# Designing a nanobody against a Tateyamaria STAS domain protein

The target is a STAS domain-containing protein from Tateyamaria.

Target sequence: MVEPIVLPPRLDLAAVATLTQSMASQVPGGKVVLDGSEITHLGALCAQSIISAARTVLDAGGSLEITGLTERAVQQLSCMGLTPEMLAEGAR

Starting nanobody, numbered sequentially rather than by an antibody scheme: QVQLVESGGGLVQAGGSLRLSCTASGRTSSLGAMAWFRQAPGKEREFLATVDLSVGSTYYMDSVKGRFTISRDKGKNTVYLQMDSLKPEDTAVYYCTAARRGRLSFDYWGQGTQVTVSS

Modelled complex:
Amino acid sequence: MVEPIVLPPRLDLAAVATLTQSMASQVPGGKVVLDGSEITHLGALCAQSIISAARTVLDAGGSLEITGLTERAVQQLSCMGLTPEMLAEGAR
Amino acid sequence: QVQLVESGGGLVQAGGSLRLSCTASGRTSSLGAMAWFRQAPGKEREFLATVDLSVGSTYYMDSVKGRFTISRDKGKNTVYLQMDSLKPEDTAVYYCTAARRGRLSFDYWGQGTQVTVSS
């Protein structure tokens, strides 16, 4: 079972850095699960950071899954023209 | 619980170097990353650099990249911050911090160590 990375309620710069570094440390071809259940504010920085993480994982031959997004978080993405599926695919 | 203890702070002339150390103790097997922050007088805390405790990968903010180096002592829960080419603007209290595995927030903080860079 893959242990998820739990996203904080709001992503700050330190959390973005940690997420970026964690993606660089993943085994190539591995599965990554992001648990978004604690997210309360899903803004542009958060969405871009997840897209970047997904691109890193996909470019290494792996996959990324996002779980636990609330209806509010999905609505916040929709306001930016995004879906959870688009994030997991690196907006490609 | 985890305790973090910093050391190595002090007074140094501009252009000089200083090496900070931080040792984690307690339930350290739960830690996934350690990081350095600083806070200058009248400013908000500033994230500087982080290191993954599993594979040792690092990340630096642009403000310190090329001058500061974060490293760790594999097999021990000790991290270092090597600070070179110090400037008066680097004067701050420097904090060692840690995040649990699977978390992105740095919830454990040391007491801080003062670094003063004179012109």

All structures and binding changes described here are computed predictions, not experimental observations.

## CDR2 and CDR3 against the target's helix and loops

What happens when the nanobody has leucine in place of Asp52, aspartate in place of Arg103 and leucine in place of Ser105?

Prediction: The mutant is a far poorer predicted binder than its parent, the best design so far, here the starting nanobody. In the parent, Asp52 rests against target Gln21, Ser105 grazes target Pro8, and Arg103 forms a salt bridge with target Glu38. Reversing that charge could cause repulsion, but the mutant has no reliable pose to inspect.

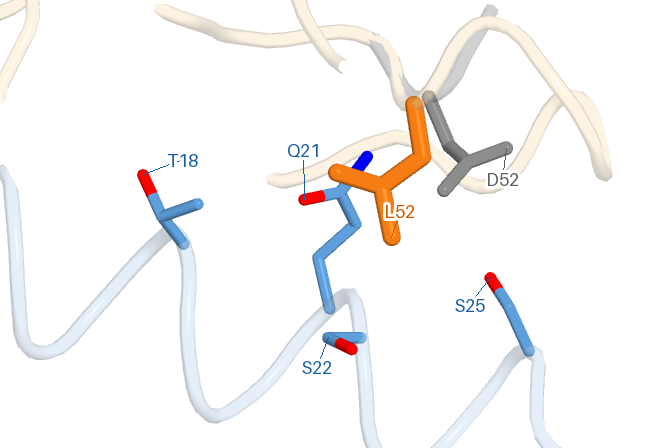
Leucine (orange) in place of the nanobody's Asp52 (gray), with target Thr18, Gln21, Ser22 and Ser25 in blue. These views use one predicted model apiece and draw its polar contacts as dashes; the text goes by what most predictions agree on, which may be fewer bonds.

What about threonine in place of Asp52, glycine in place of Ser57 and serine in place of Leu104?

Prediction: This is a much poorer predicted binder, with no dependable placement. The parent's Leu104 nestles among target Ile5, Pro8, Ala15, Thr18 and Leu19, a largely nonpolar patch that a small, polar serine would probably fill badly. Glycine also removes the hydroxyl of Ser57, a residue that hydrogen-bonds to target Ser25.

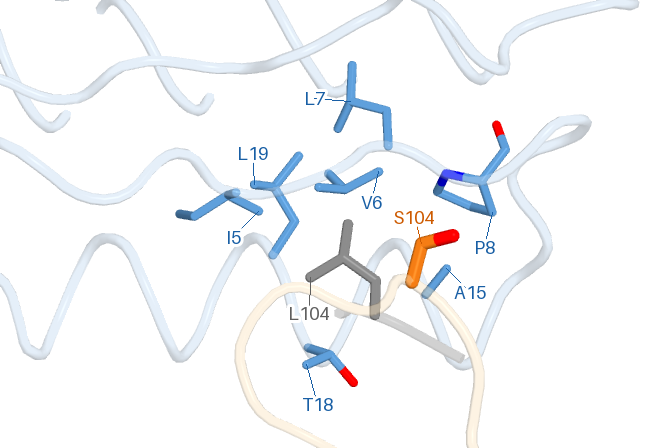
Serine in place of Leu104, with target Ile5, Pro8, Ala15 and Leu19.

How does the nanobody fare with asparagine in place of Thr50 and lysine in place of Leu104?

Prediction: It becomes a far poorer predicted binder. Thr50 only brushes target Gln21, so suspicion falls on bringing a charged lysine into Leu104's greasy surroundings, where shedding water would be costly. The mutant's pose is too uncertain to confirm this.

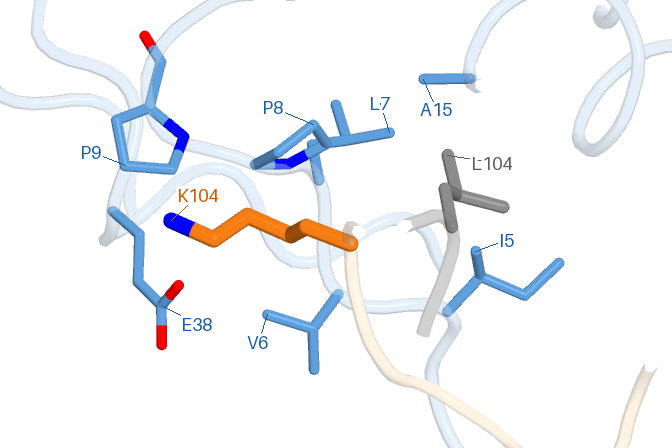
Lysine in place of Leu104, with target Ile5, Leu7, Pro8 and Ala15.

## CDR1 and the neighboring loops

What follows from phenylalanine in place of Gly32 and tyrosine in place of Arg103?

Prediction: The mutant is a far better predicted binder and becomes the parent. Gly32 has no steady contact, whereas Phe32 lies against Thr18, Gln21 and Ser22 of the target helix. Tyr103 keeps the packing against target Val6 but gives up the salt bridge. Elsewhere, Leu104 gains a backbone hydrogen bond to target Thr18, while Val55 leaves target Ser25 and Tyr59 leaves target Thr20. Covering the helix with a broad ring plausibly outweighs these losses, although neither mutation is tested alone.

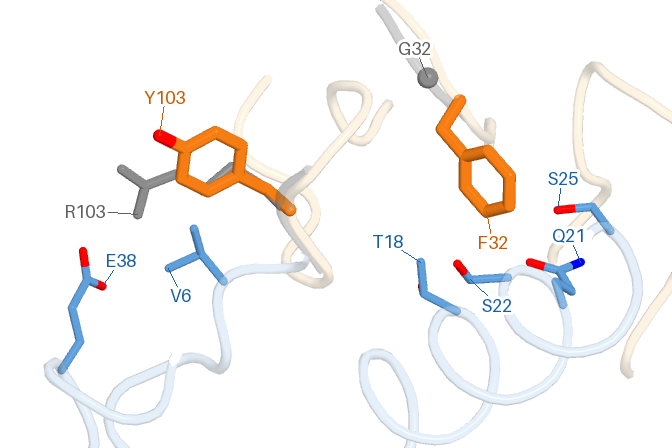
Tyrosine in place of Arg103 and phenylalanine in place of Gly32, with target Val6, Thr18, Gln21, Ser22 and Glu38.

What comes of tyrosine in place of Thr58, tryptophan in place of Tyr59 and histidine in place of Leu104?

Prediction: Against the new parent, this is a much poorer predicted binder, and its pose is unresolved. Thr58 hardly reaches target Gln21, and Tyr59 leans on target Ala17. Larger rings may crowd that helix, while polar histidine may suit Leu104's nonpolar site badly.

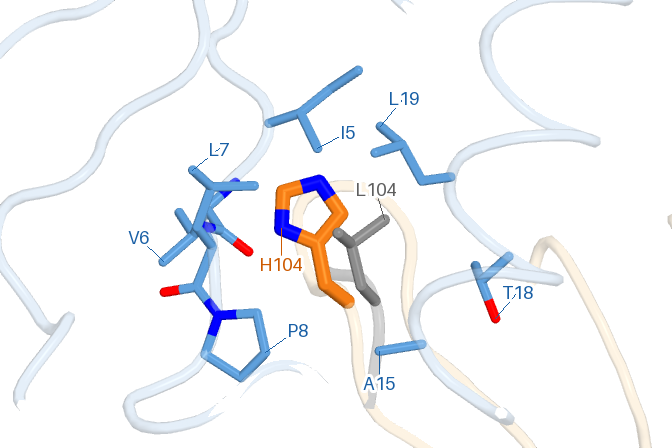
Histidine in place of Leu104, with target Ile5, Ala15, Thr18 and Leu19.

What about asparagine in place of Phe32, threonine in place of Ser57 and asparagine in place of Tyr103?

Prediction: A far poorer predicted binder results, with no trustworthy pose. Short amides probably cannot replace the rings covering the target's helix and Val6. Threonine also adds a branch where Ser57 makes a backbone hydrogen bond with target Gln21.

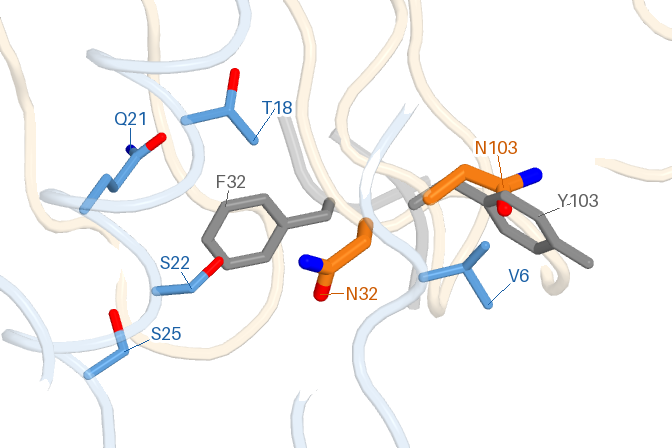
Asparagine in place of both Phe32 and Tyr103, with target Val6, Thr18, Gln21 and Ser22.

What is the effect of tyrosine in place of Ser57 and tryptophan in place of both Gly102 and Tyr103?

Prediction: Together they make a much poorer predicted binder. The parent's Gly102 pairs backbone to backbone with target Val6, Tyr103 packs against the same residue, and Ser57 bonds to target Gln21. Bulky rings might obstruct these close approaches, though the mutant cannot be placed reliably.

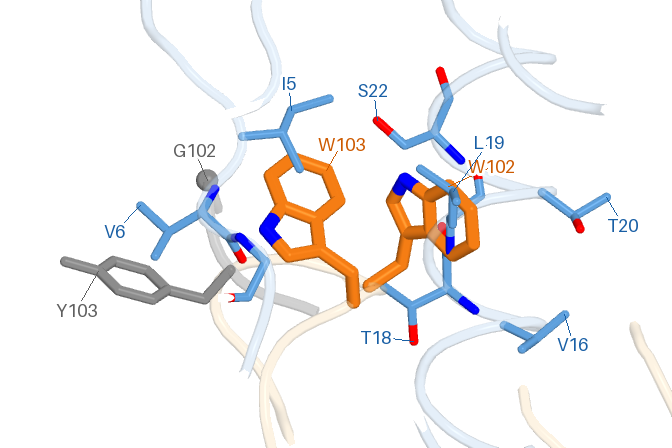
Tryptophan in place of both Gly102 and Tyr103, with target Ile5, Val6, Leu7 and Leu19.

What happens with tyrosine in place of Phe32, tryptophan in place of Ala33 and methionine in place of Leu104?

Prediction: The mutant is a far poorer predicted binder and finds no clear pose. Ala33 just reaches target Gln21 and may lack room for tryptophan. The other mutations look mild, but both alter side chains that pack against the target helix around Thr18.

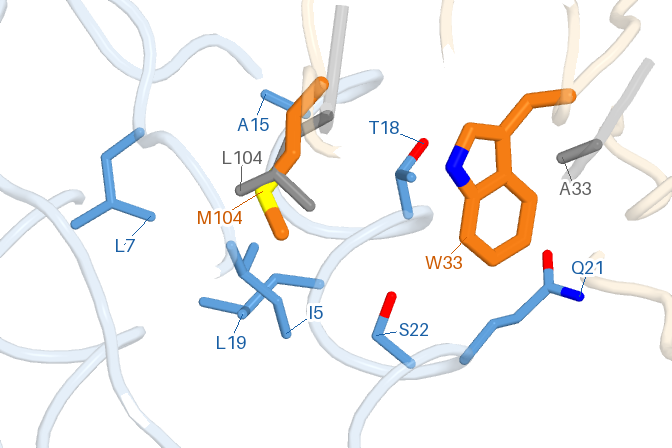
Methionine in place of Leu104 and tryptophan in place of Ala33, with target Ile5, Thr18, Leu19 and Gln21.

## CDR3 along the target's N-terminal loop

What about proline in place of Arg100 and serine in place of Gly102?

Prediction: This pair gives a much poorer predicted binder, of uncertain placement. Arg100 has no steady target contact to lose. Proline restricts the backbone, however, and could bend CDR3 so that position 102 no longer pairs with target Val6.

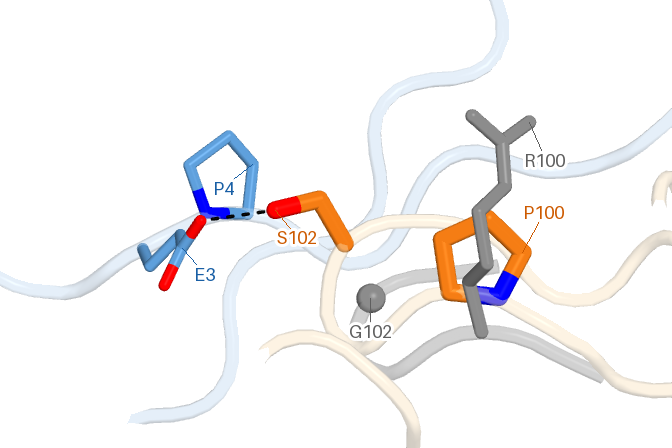
Serine in place of Gly102 and proline in place of Arg100, with target Glu3 and Pro4.

What follows from threonine in place of Phe32, valine in place of Gly102 and tryptophan in place of Tyr103?

Prediction: The nanobody is a far poorer predicted binder, without a convincing pose. Threonine offers the target helix less surface than Phe32 does, and branched valine beside a larger ring may disturb the contacts with target Val6.

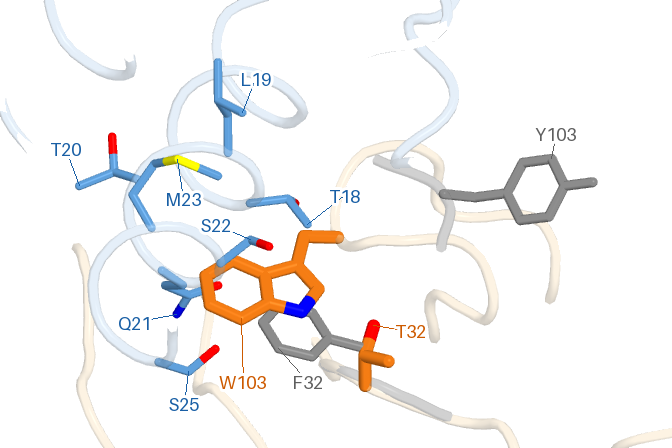
Tryptophan in place of Tyr103 and threonine in place of Phe32, with target Thr18, Gln21 and Ser22.

## The CDR2 face and position 103

What comes of phenylalanine in place of Tyr59 and glycine in place of Tyr103?

Prediction: The result is a much poorer predicted binder whose pose is unclear. Position 59, against target Ala17 in the parent, loses only a hydroxyl. Position 103 loses its whole side chain beside target Val6, which seems the likelier cost.

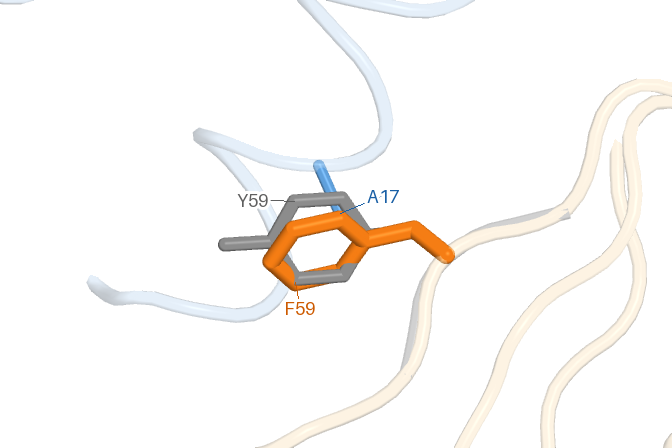
Phenylalanine in place of Tyr59, with target Ala17.

And isoleucine in place of both Thr50 and Tyr59, with alanine in place of Tyr103?

Prediction: This mutant is a far poorer predicted binder, with no reliable geometry. Thr50 only skims target Ala17 and Gln21, whereas the tyrosines pack against target Ala17 and Val6. Smaller aliphatic groups may not match the reach of those rings.

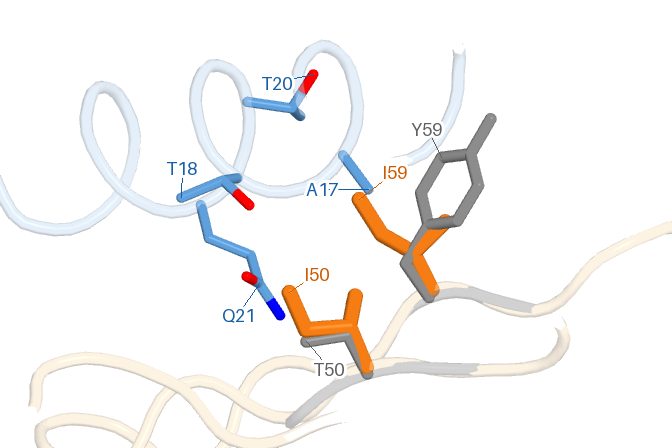
Isoleucine in place of both Tyr59 and Thr50, with target Ala17, Thr18 and Gln21.

What happens with phenylalanine in place of Asp52 and tryptophan in place of Tyr103?

Prediction: They yield a much poorer predicted binder. Phe52 keeps the contact with target Gln21 and adds target Thr18, and Trp103 still meets target Val6. Yet the pose shifts, breaking the backbone hydrogen bonds from Ser57 to target Gln21 and from Leu104 to target Thr18. The extra bulk apparently costs more in overall fit than it gains locally.

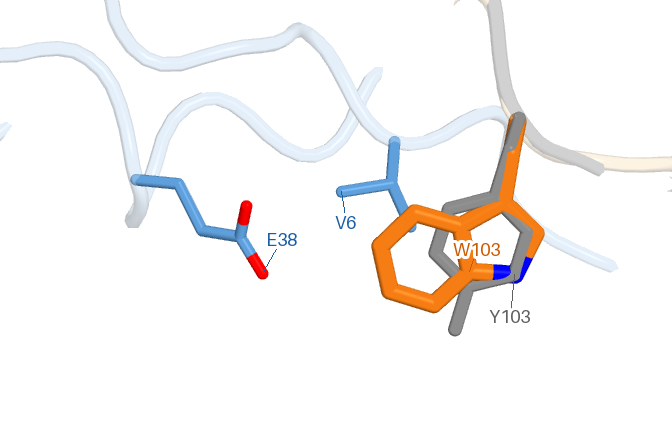
Tryptophan in place of Tyr103, with target Val6 and Glu38.

## The target helix and the loops around it

What about leucine in place of Ala99, lysine in place of Arg101 and serine in place of Gly102?

Prediction: This is a better predicted binder, and all three mutations pass into the new parent. Unlike Ala99, Leu99 reaches target Ala15 and Thr18. Lys101 merely grazes target Ile5, where arginine has no steady contact, and Ser102 keeps the backbone pairing with target Val6.

The pose shifts: Phe32 trades target Gln21 for Leu19, and Thr50 packs against and hydrogen-bonds to target Thr18. Phe47 loses its packing with target Ala17, as does Asp52 with target Gln21. Leucine's added nonpolar contact is a plausible source of the gain, but is not isolated. Since serine is tolerated here, proline is the likelier culprit in the earlier Ser102 mutant.

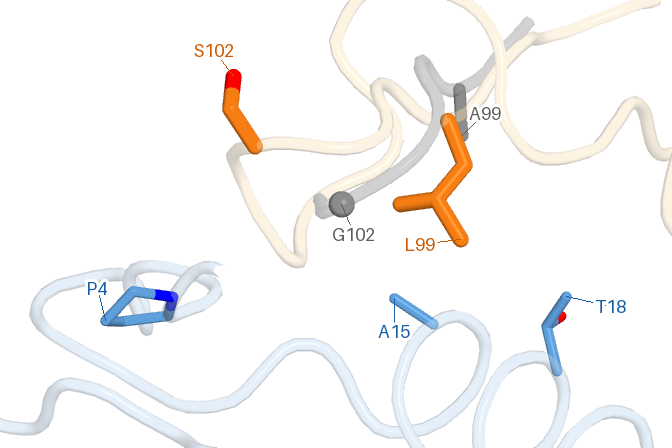
Serine in place of Gly102 and leucine in place of Ala99, with target Pro4, Ala15 and Thr18.

What is the effect of leucine in place of Phe32, asparagine in place of Asp52 and tyrosine in place of Ser57?

Prediction: Beside the updated parent, the mutant is a far poorer predicted binder. Phe32 spans target Thr18, Leu19, Ser22 and Met23, of which leucine keeps only Ser22. Asn52 loses aspartate's hydrogen bond to that serine, and Tyr57 loses the bonds to target Gln21 and Ser25. Ser105 and Phe106 also release target Asp12, so the disruption extends into CDR3.

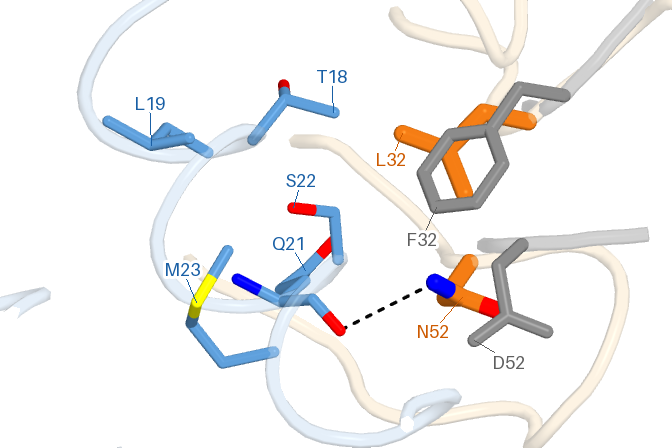
Leucine in place of Phe32 and asparagine in place of Asp52, with target Thr18, Leu19, Ser22 and Met23.

## Contacts spanning the target's loop and helix

What follows from serine in place of Tyr103 and alanine in place of Ser105?

Prediction: A much poorer predicted binder emerges, with no settled pose. In this parent, both residues touch target Pro8, Tyr103 also covers target Val6 and hydrogen-bonds to target Glu38, and Ser105 bonds to target Asp12. Serine is probably too short to stand in for tyrosine, and alanine has no hydroxyl to offer a carboxylate.

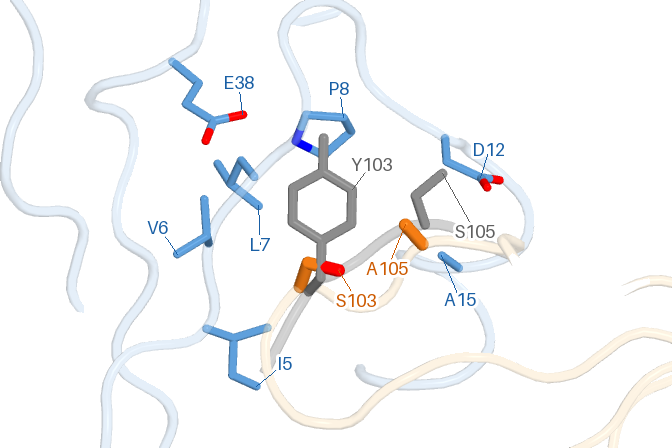
Serine in place of Tyr103 and alanine in place of Ser105, with target Val6, Pro8, Asp12 and Glu38.

What about lysine in place of Ser102 and isoleucine in place of Leu104?

Prediction: The mutant is a far poorer predicted binder and cannot be positioned with confidence. Leu104 now sits among target Ile5, Leu7, Ala15, Val16 and Leu19 and, like Ser102, pairs with the backbone of target Val6. Isoleucine branches nearer the backbone and may fit badly, but the long, charged lysine could equally be responsible.

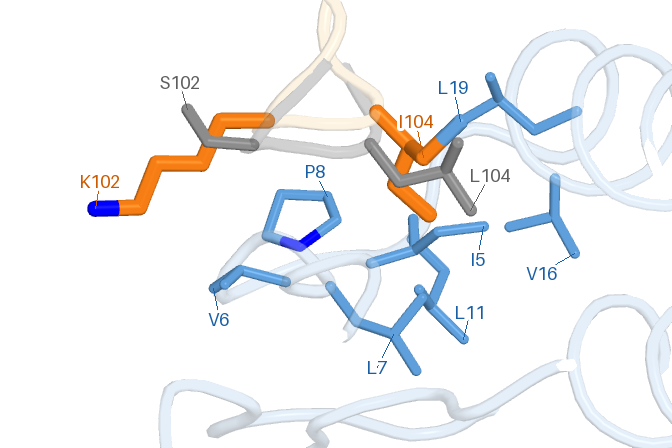
Isoleucine in place of Leu104 and lysine in place of Ser102, with target Ile5, Val6, Leu7, Val16 and Leu19.

What comes of histidine in place of Phe32 and tryptophan in place of both Leu104 and Phe106?

Prediction: These make a much poorer predicted binder, its pose undetermined. Tryptophan may overfill both Leu104's pocket and Phe106's site against target Ala14 and Ala15. Histidine, meanwhile, offers target Leu19 and Met23 a smaller, more polar ring.

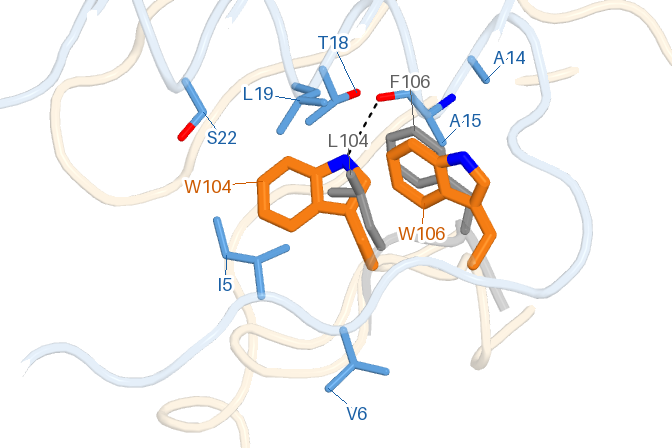
Tryptophan in place of both Leu104 and Phe106, with target Ile5, Ala14, Ala15 and Leu19.

What happens with serine in place of Phe32, histidine in place of Ser57 and threonine in place of Leu99?

Prediction: This is a far poorer predicted binder. Ser32 makes no steady contact and Thr99 scarcely reaches target Thr18, although His57 still bonds to target Gln21 and Ser25 and packs against target Ala24. The pose shifts, adding contacts at target Ala17 and Gln21 but breaking the bonds from Thr50 to target Thr18 and Asp52 to target Ser22. The additions seem unable to repay the lost nonpolar packing.

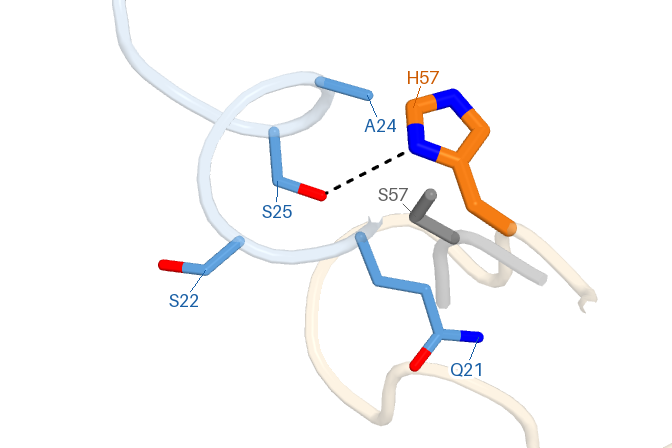
Histidine in place of Ser57, with target Gln21, Ser22, Ala24 and Ser25.

## The whole interface

The best design overall carries Phe32, Leu99, Lys101, Ser102 and Tyr103. It is a far better predicted binder than the starting nanobody, and its interface is modelled with confidence.

Final sequence: QVQLVESGGGLVQAGGSLRLSCTASGRTSSLFAMAWFRQAPGKEREFLATVDLSVGSTYYMDSVKGRFTISRDKGKNTVYLQMDSLKPEDTAVYYCTALRKSYLSFDYWGQGTQVTVSS

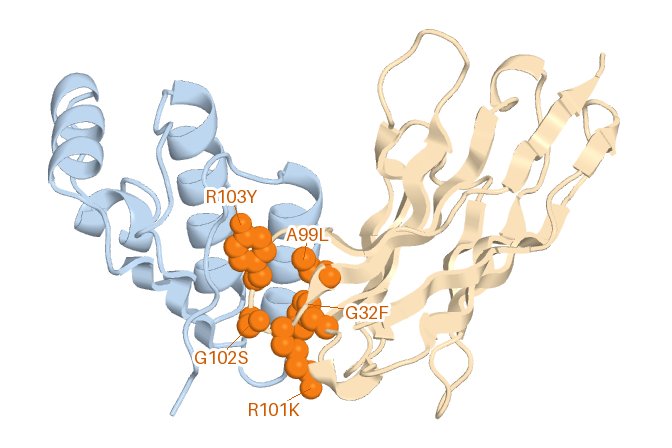
The final complex, with the target pale blue, the nanobody pale orange and side chains that differ from the start as orange spheres.

Because mutations always come in groups here, preferences at single positions are inferences. The predictions favor a nonpolar center: phenylalanine at 32 across the target helix, leucine at 99 against target Ala15 and Thr18, and leucine at 104 between that helix and the N-terminal loop. The nanobody's Phe37, Phe47 and Phe106 surround target Ala14, while Tyr59 covers target Ala17 and Gln21.

Around this center, they favor compact hydrogen-bonding residues: Thr50, Asp52, Ser57 and Ser105, facing target Thr18, Ser22, Ser25 and Asp12 respectively. They also favor a small residue at 102, whose backbone pairs with target Val6, and tyrosine at 103, which combines ring packing with a hydrogen bond to target Glu38. The original salt bridge appears dispensable.

The predictions argue against replacing Phe32, Tyr103 or Leu104, even with similar residues, against proline at 100, and against bulky side chains at 52, 57 or 102.